# Designing a Nanobody Against an NlpC/P60 Domain, One Change at a Time

The target is an NlpC/P60 domain-containing protein from Pseudomonadota, and the binder is a nanobody.

Target sequence: MDIPYRYGGNTPKGGFDCSGLIVYVYNKAAGIKLPRTIQLMSTKGRSIEGQPPAPGDLVFFNTTGEKYSHAGIYVGQGRFVHAPSAGGTVRLDYITSPYWAAKFTEARRITP

Starting nanobody: EVQLVESGGGLVQAGGSLRLSCVASGITSNVNAMAWYRQPPGNERDWVATILVELIFYADSVKGRFTVSRDNAKNTLYLQMNSLEPEDTATYYCWDNFNQIWGQGTLVTVSS

In silico complex, binder last:
């Protein structure tokens, strides 16, 4: 994947920020209109607390000192896709890596 | 009322190719956000691939050999499997996270 991170971006051609990627996927995949901020997204669906995530679940992280400051979409076997930050690209990371495990907040399932 | 039906499995010699189909039906079904899994005989289900709109992710064991595609007009997800090896022998399933459903599976047997 080589789609660039772009602040305010929400299209593949224009690039994505972290919430823009999620809004795009959920709109195109299921017609679900998620809020544009991670904090508001974190109020949607239900927590899957204690269960393994499934492909399509949202995964939330604390990257700024605030819970729910970053998010991505789980894709399988511990991997999630996200637009990490300026200067980067949409990429996969492991939830269980030392960096991401230390920042993990929760996973949530959005169903119609 | 949402159903997933896989087809296209069969017996193939090593080095051969097969194309699997997953037809999704029902009011809220679609193929823009789904996953392929496989279950080798006597083993657990293994993740194979996830599609999130234009973003497609593969397990390392199949990358470069398998390709996911879709036809939204037919509500069908495809798995093109090339350069098949005996280790690819499994029942292949598609999975829809939004509806929390599996298909019935289609058996692929790769002979040496």
């Amino acid at each position: 994947m080589d789609i660039p991170y772009r602040y305010g971006g929400n299209t593949p051609k224009g690039g994505f920020d972290c919430s823009g990627l999620i809004v795009y996927v959920y709109n195109k995949a299921a017609g679900i209109k998620l809020p544009r901020t991670i904090q508001l997204m974190s109020t949607k669906g239900r927590s899957i607390e204690g269960q393994p995530p499934a492909p399509g679940d949202l995964v939330f992280f604390n990257t700024t000192g605030e819970k729910y400051s970053h998010a991505g979409i789980y894709v399988g076997q511990g991997r999630f896709v996200h637009a990490p930050s300026a200067g980067g690209t949409v990429r996969l990371d492991y939830i269980t890596s030392p960096y991401w495990a230390a920042k993990f907040t929760e996973a949530r399932r959005i169903t119609p | 009322e949402v159903q997933l039906v896989e087809s296209g499995g069969g017996l193939v010699q090593a080095g051969g190719s097969l194309r699997l189909s997953c037809v999704a039906s029902g009011i809220t079904s679609n193929v823009n956000a789904m996953a392929w899994y496989r279950q080798p005989p006597g083993n657990e289900r293994d993740w194979v691939a996830t599609i999130l709109v234009e973003l497609i992710f593969y397990a390392d064991s199949v990358k470069g050999r398998f390709t996911v595609s879709r036809d939204n007009a037919k509500n069908t997800l495809y798995l093109q499997m090339n350069s098949l090896e005996p280790e690819d022998t499994a029942t292949y399933y598609c999975w829809d996270n939004f509806n929390q459903i599996w298909g019935q599976g289609t058996l692929v047997t790769v002979s040496s």

Every structure and every verdict on binding here is computed, and nothing was measured in a lab. Residues are numbered sequentially along each chain as shown, not by an antibody scheme.

## 1. T50W and Y58I

The first design makes two changes in CDR2, the second of the nanobody's three binding loops: T50W and Y58I. It ranks far worse than the starting design, which stays the template. In the template, T50 packs against V75, on a target strand, and its side chain hydrogen-bonds to V75's backbone. Y58 only grazes the target's R79. The model finds no trustworthy placement for the new design, so the replacements' contacts can't be read. Tryptophan is much larger than threonine and may simply not fit here, though Y58I changed at the same time.

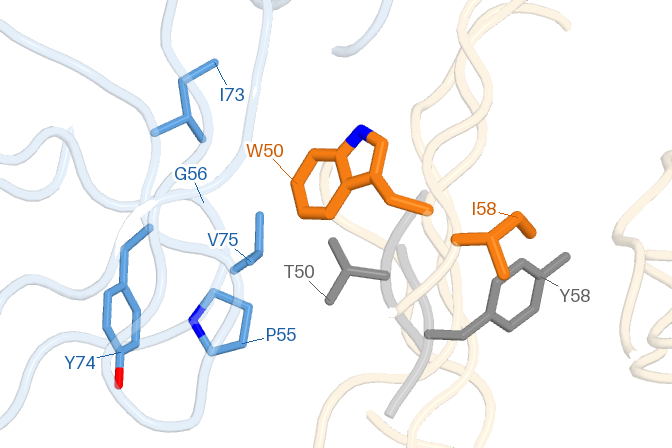
T50W and Y58I, with the old side chains in gray, the new ones in orange, and target residues P55, G56, I73, Y74 and V75 in blue. Throughout, dashed lines are the polar contacts of just the one model drawn; a bond that most other predictions lack is treated as absent in the text.

## 2. V53E and F57H

Two more CDR2 residues change together: V53E and F57H. Predicted binding is greatly reduced, and the template is kept. V53 normally packs against the target's helix at Y24, V25 and K28, while F57 lies against M1, V75, V81 and L92. Once more the predicted pose is too uncertain to show what the new side chains do. Both changes put a polar side chain where a nonpolar one met mostly nonpolar neighbors, which probably hurts. The two effects can't be separated.

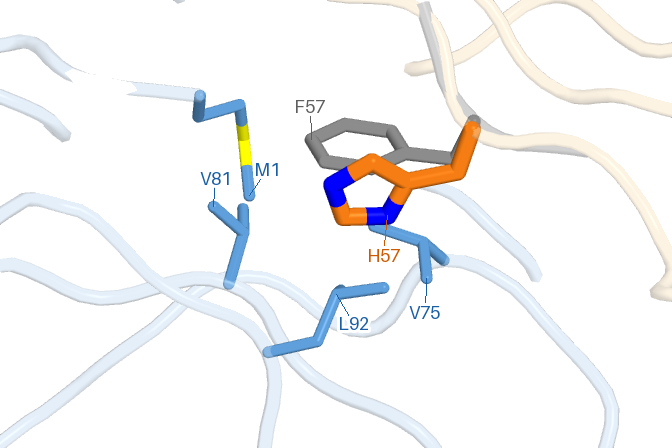
F57H laid onto the earlier design's pose, near target residues M1, V75, V81 and L92.

## 3. N97L

This design has one change, N97L, in CDR3, the third binding loop. It outperforms the template in silico and becomes the new template. N97 packs on the target's P55, and its side chain hydrogen-bonds to P55's backbone and to D57. L97 gives up both bonds and packs on P55 and its neighbor G56 instead. Leucine probably suits this spot because it is nonpolar, like the proline it rests on. The framework beside the loops also resettles: Y37 now bonds to V75's backbone, and R45 and D46 bond to Q77, while W47 loses its contacts with V75.

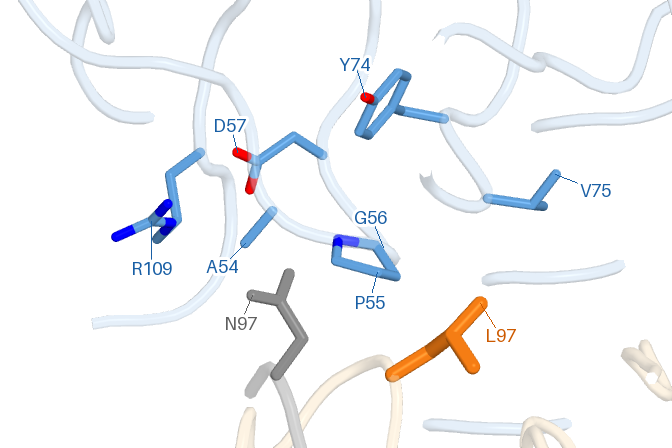
N97L, with target residues A54, P55, G56, D57, Y74, V75 and R109.

## 4. L55H and L97I

Here L55H in CDR2 is paired with L97I in CDR3. Predicted binding is essentially unchanged, so the template stays. L55 packs on I3, in a target loop, whereas H55 makes only a slight contact with Y5. I97 still packs on P55 but no longer on G56. The whole pose moves: W47 regains V75 and adds G76, while the framework bonds from Y37, R45 and D46 disappear. These gains and losses may offset one another, but the contacts don't prove it.

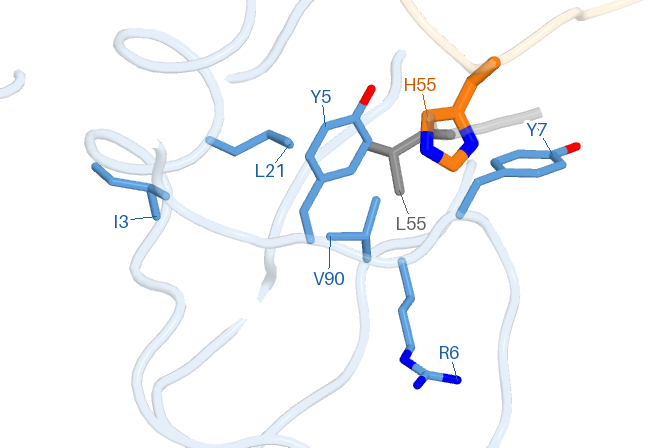
L55H, with target residues I3, Y5, R6, Y7, L21 and V90.

## 5. A33T

A single change in CDR1, the first binding loop, gives A33T. This design is inferior by the score, and the template is retained. A33 sits beside the target's helix and hardly contacts A29. T33 packs on A29 more fully, so here an added contact comes with a weaker prediction. Threonine is larger than alanine and may crowd a spot that has little room to spare.

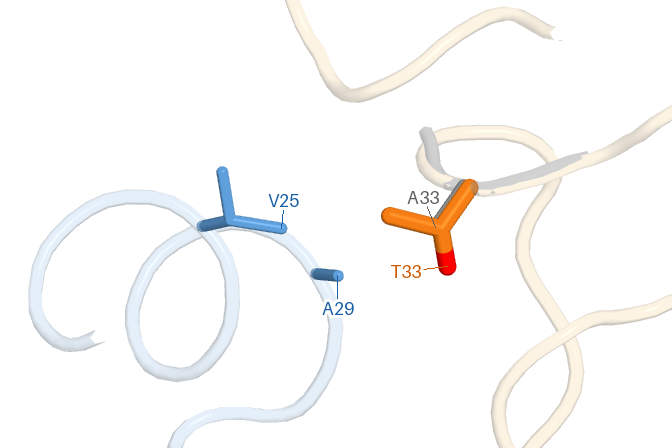
A33T, with target residues V25 and A29.

## 6. T50S and L97I

This design joins T50S in CDR2 with L97I in CDR3. It ranks worse, and the template carries on. T50 packs on V75; S50 swaps that packing for a side-chain hydrogen bond to V75's backbone. I97 keeps P55 and loses G56. W47 picks up contacts with V75 and G76, but the framework bonds to V75 and Q77 are lost. Serine lacks threonine's methyl group, which may explain the lost packing. L97I also appeared in the design with L55H, where the prediction held level, so T50S is the likelier culprit, but no design isolates it.

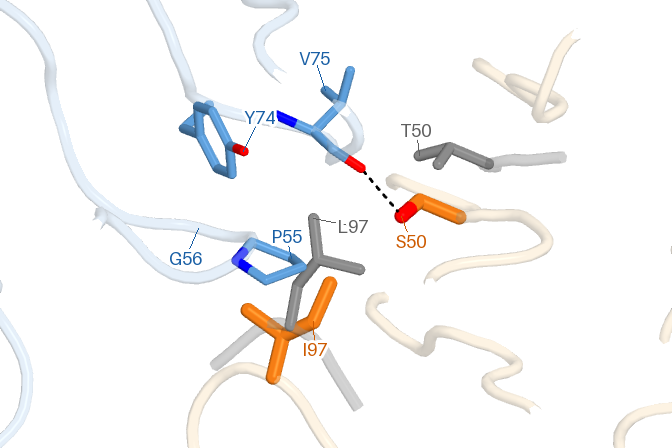
L97I and T50S, with target residues P55, G56, Y74 and V75.

## 7. N32D and L97F

N32D in CDR1 comes together with L97F in CDR3. The computed ranking is about level with the template, which is not replaced. Residue 32 packs on the helix residue A29 as either asparagine or aspartate. At 97, phenylalanine reaches further than leucine, covering I73 and V75 as well as P55 and G56. Elsewhere, L52 loses its contact with V81. The larger aromatic ring touches more of the target without any predicted benefit, and the contacts don't say why.

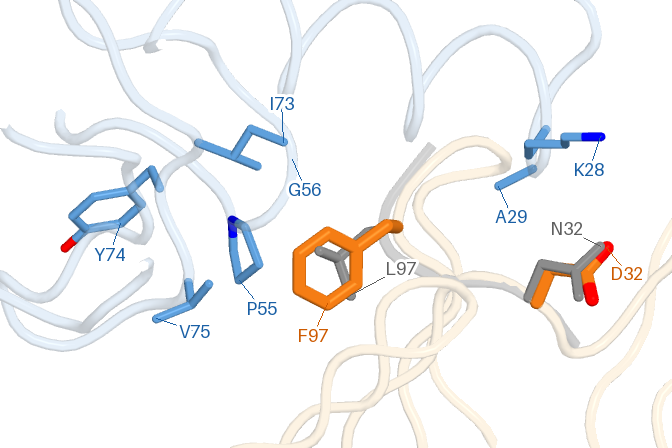
L97F and N32D, with target residues K28, A29, P55, G56, I73, Y74 and V75.

## 8. L52V and F98Y

The next pair is L52V in CDR2 and F98Y in CDR3. The combination is computed to be strongly unfavorable, and the template holds. L52 packs on V25 and V81; V52 reaches only V25. F98 packs on V25, Y26, A29, A30 and T111, and its backbone hydrogen-bonds to T111. Y98 keeps that bond and much of the packing, but trades V25 and A29 for I32. Tyrosine's added hydroxyl may sit poorly on this largely nonpolar patch, though L52V could be responsible for some or all of the loss.

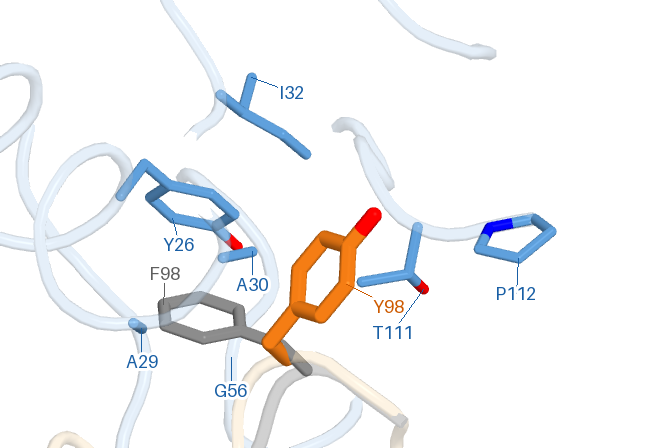
F98Y, with target residues Y26, A29, A30, I32, G56, T111 and P112.

## 9. L52V

Now L52V is tried alone. Predicted binding is reduced, though less severely than when F98Y came with it, and the template remains. As before, V52 packs on V25 but not on V81. E54 gains a contact with M1 and L55 one with V90, while W95 loses its side-chain bond to P55's backbone. Valine is one carbon shorter than leucine, which probably explains the lost reach to V81. This result shows that L52V is harmful by itself in the model, and it hints that F98Y added to the damage.

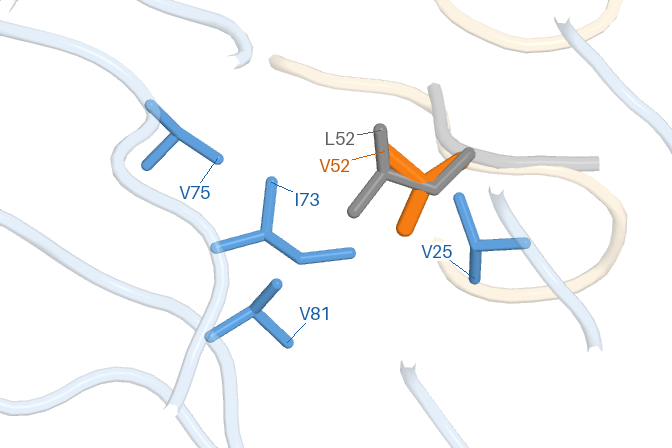
L52V, with target residues V25, I73, V75 and V81.

## 10. Q100N

In CDR3, Q100N shortens a side chain while keeping its amide. The design ranks about the same, and the template is unchanged. Q100 has a busy set of contacts: it hydrogen-bonds to P55's backbone, D57 and R109, and packs on R109. N100 makes no lasting contact, probably because it is too short. Bonds from Y37, D46 and W95 are lost too, while L55 gains V90 and L97 gains V75. Losing so many polar contacts would be expected to cost something, and the few new ones don't clearly explain why the prediction holds steady.

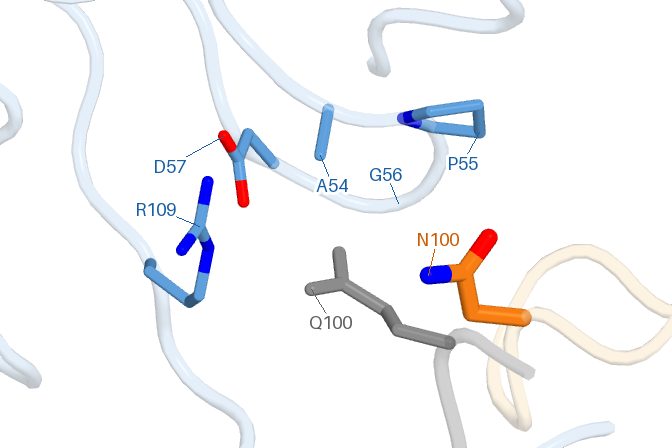
Q100N, with target residues A54, P55, G56, D57 and R109.

## 11. L97D and F98V

Two neighbors in CDR3 change at once: L97D and F98V. This design falls far behind the template in silico, and the template stays. D97 packs on P55 and V75, but V98 loses the whole set of helix contacts that F98 made, along with its backbone bond to T111, and now just brushes P55. The pose shifts, bringing V31 against Y26 and G56, while N30 loses its bond to A29's backbone. Valine is probably too small to fill phenylalanine's place, but the charge introduced at 97 could matter as well.

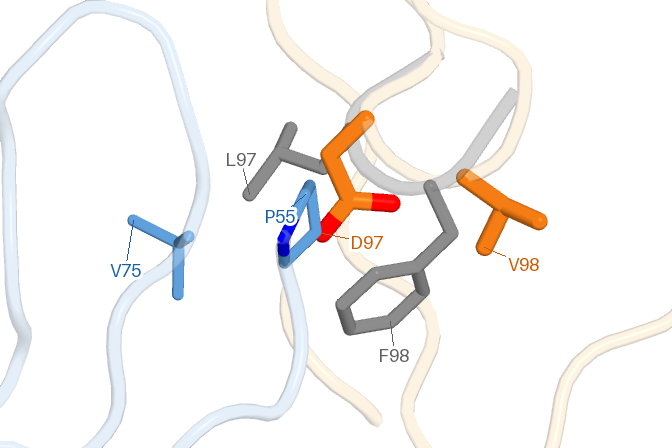
L97D and F98V, with the old binder laid onto the new pose, near target residues P55 and V75.

## 12. L52I and L97Y

L52I in CDR2 is combined with L97Y in CDR3. The design underperforms in silico, so the template is kept. I52 holds V25 but loses V81, just as valine did. Y97 packs on P55, G56 and V75, and its side chain bonds to V75's backbone. Those gains come with losses nearby: W95's bond to P55, F98's backbone bond to T111 and Q100's bond to D57. The bulkier tyrosine may disturb the rest of CDR3, but L52I clouds the reading.

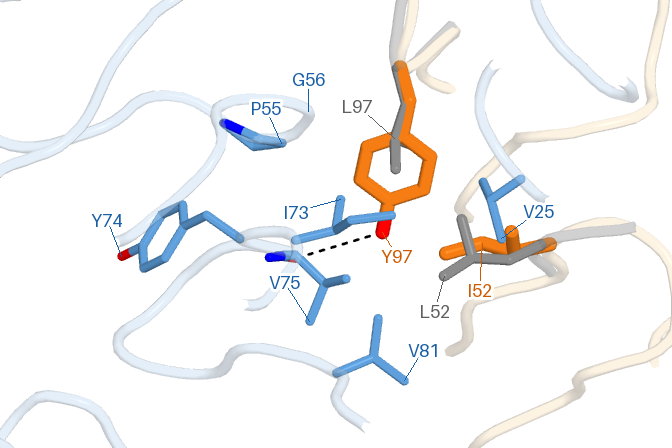
L97Y and L52I, with target residues V25, P55, G56, I73, Y74, V75 and V81.

## 13. L52A

L52A cuts the same CDR2 side chain down to a single methyl group. It ranks worse, and the template survives. L52 packs on V25 and V81, whereas A52 only skims V25. No other contact changes, so the likely reason is plain: alanine is too small to fill the space between the binder and these two nonpolar residues.

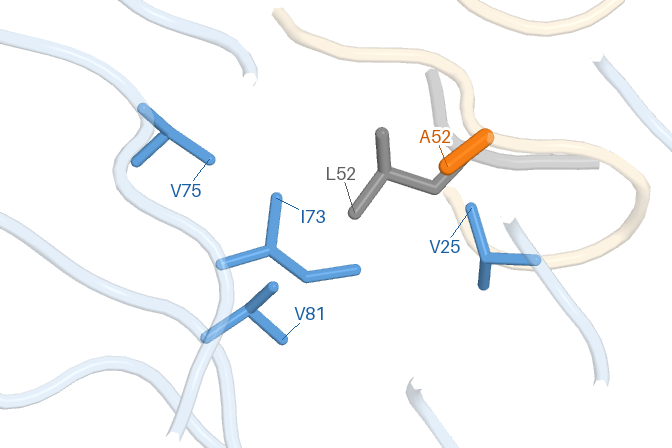
L52A, with target residues V25, I73, V75 and V81.

## 14. N32D and N99Q

This design brings N32D in CDR1 together with N99Q in CDR3. It is superior by the score and becomes the new template. The contacts offer no explanation. Residue 32 packs on A29 before and after, and residue 99 has no steady contact with the target in either form. N32D appeared earlier alongside L97F without a gain, but that doesn't isolate N99Q as the cause here. The credit belongs to the pair.

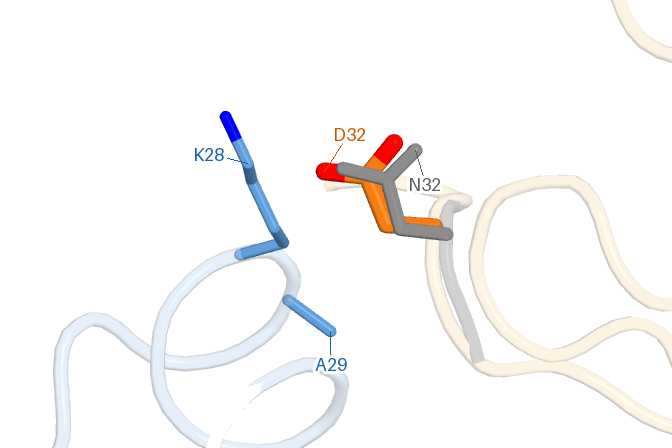
N32D, with target residues K28 and A29.

## 15. E54G and L55I

Side by side in CDR2, E54G and L55I are changed together. Predicted binding is reduced, and the template is not replaced. E54 packs on P12 and Y24 and hydrogen-bonds to Y24 through its side chain. G54 has no side chain, so all of that goes. I55 still packs on I3, as leucine did, and V53 gains V25. The lost glutamate contacts are the more visible damage, although L55I can't be cleared.

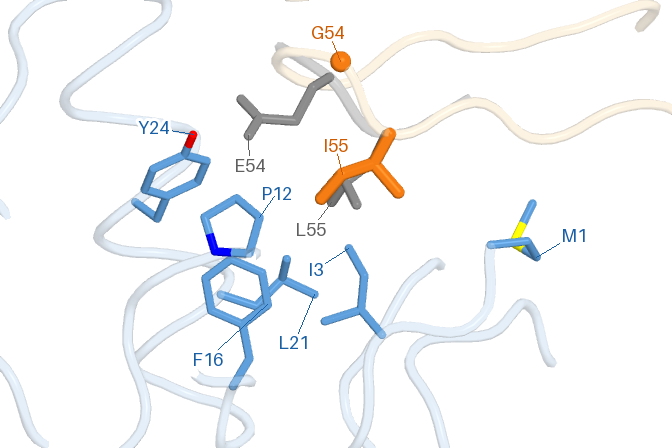
L55I and E54G, with target residues M1, I3, P12, F16, L21 and Y24.

## 16. V53G

V53G strips the side chain from a residue at the center of CDR2's contact with the target's helix. The design ranks far worse, leaving the template in place. V53 packs on Y24 and K28; G53 scarcely meets either. The backbone of E54 gains a bond to Y24 and L55 reaches F16, but L52 loses V81. Removing a nonpolar side chain probably leaves a gap against the helix that these new contacts don't fill.

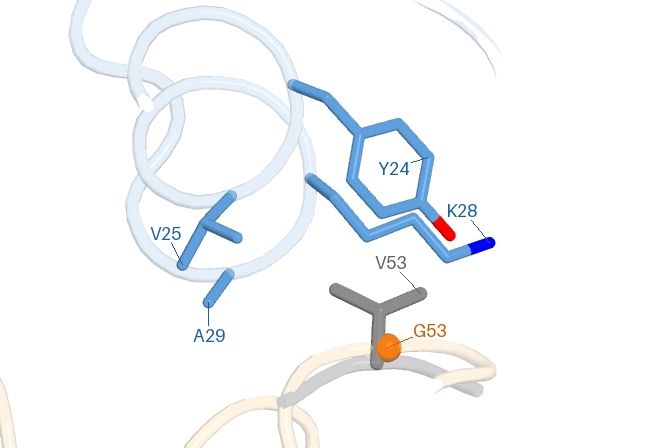
V53G, with target residues Y24, V25, K28 and A29.

## 17. D32I and F98I

Isoleucine enters at two places, D32I in CDR1 and F98I in CDR3. Predicted binding is improved, and this design becomes the template. D32 packs on A29 alone, while I32 covers K28 as well. I98 touches less than F98 did, giving up V25 and its packing on T111, but it keeps Y26, A29, A30 and the backbone bond to T111. A nonpolar side chain at 32 may suit A29 and the carbon chain of K28. Since the changes came together, neither can claim the gain.

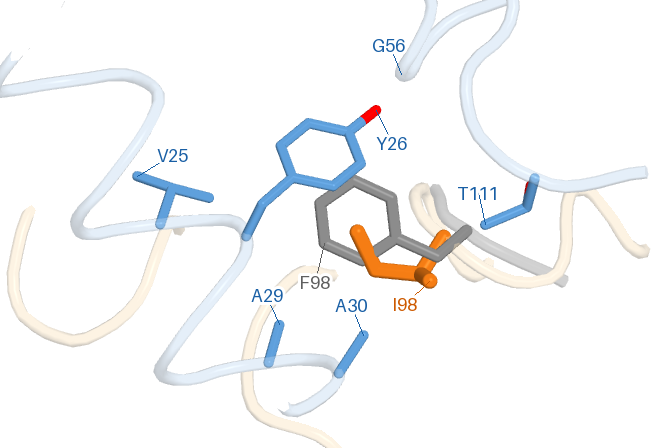
F98I, with target residues V25, Y26, A29, A30, G56 and T111.

## 18. V53I and E54R

Both changes are in CDR2: V53I and E54R. The design scores about level with the template, which is kept. I53 spreads over I3, P12, F16, Y24 and V25, but no longer packs on K28. R54 replaces the glutamate's contacts with Y24 and P12 by side-chain bonds to the backbones of M1 and D2, plus packing on I3. Meanwhile N30 loses its bond to A29 and I98 its backbone bond to T111. New contacts at one edge may be paid for at the other.

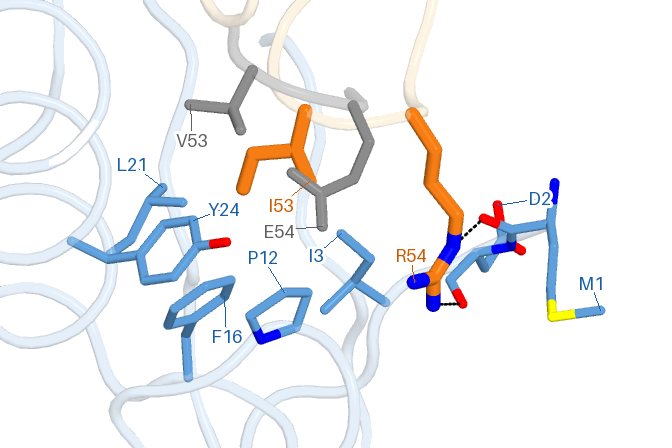
V53I and E54R, with target residues M1, D2, I3, P12, F16, L21 and Y24.

## The best design

The best design is the one that introduced D32I and F98I. It differs from the start by N32I, N97L, F98I and N99Q, and it ranks far better than the start in silico.

Final nanobody: EVQLVESGGGLVQAGGSLRLSCVASGITSNVIAMAWYRQPPGNERDWVATILVELIFYADSVKGRFTVSRDNAKNTLYLQMNSLEPEDTATYYCWDLIQQIWGQGTLVTVSS

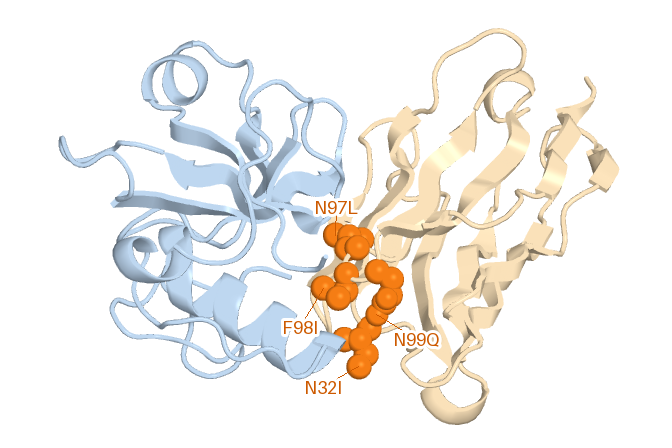
The whole final complex, with the target in pale blue, the binder in pale orange, and the side chains that differ from the start as orange spheres.

## What this target wants from a binder

The predictions favor a mostly nonpolar binding surface with a few well-placed polar contacts. Position 52 gives the clearest lesson. Leucine reaches both V25 and V81, and valine and alanine each rank worse on their own; isoleucine also does worse, though paired with L97Y. At 53, a nonpolar side chain against Y24 and the helix matters: glycine alone is strongly unfavorable, while isoleucine, tried with E54R, holds level.

At 97, leucine beats asparagine against P55. Larger aromatic side chains there bring more contacts but no predicted gain, always with another change present. At 98, the helix patch of Y26, A29 and A30 accepts phenylalanine or isoleucine, while tyrosine and valine appear only in designs that fare much worse. Isoleucine at 32 also looks suitable, but its benefit is tied to F98I.

Small side chains are favored at 33, where alanine outranks threonine, and probably at 50, where threonine is in the better designs and both tryptophan and serine come with losses. E54 is worth keeping for its contacts with Y24, though arginine can apparently stand in when V53I is present. Q100 makes many polar contacts, yet the prediction doesn't depend on them.

The things to avoid are gaps at 52 and 53, extra bulk at 33, and, more tentatively, polar or charged replacements where the binder meets nonpolar residues. Contact counting is a poor guide by itself: several designs touch more of the target and gain nothing, and the improvement with N32D and N99Q shows no change in their contacts at all.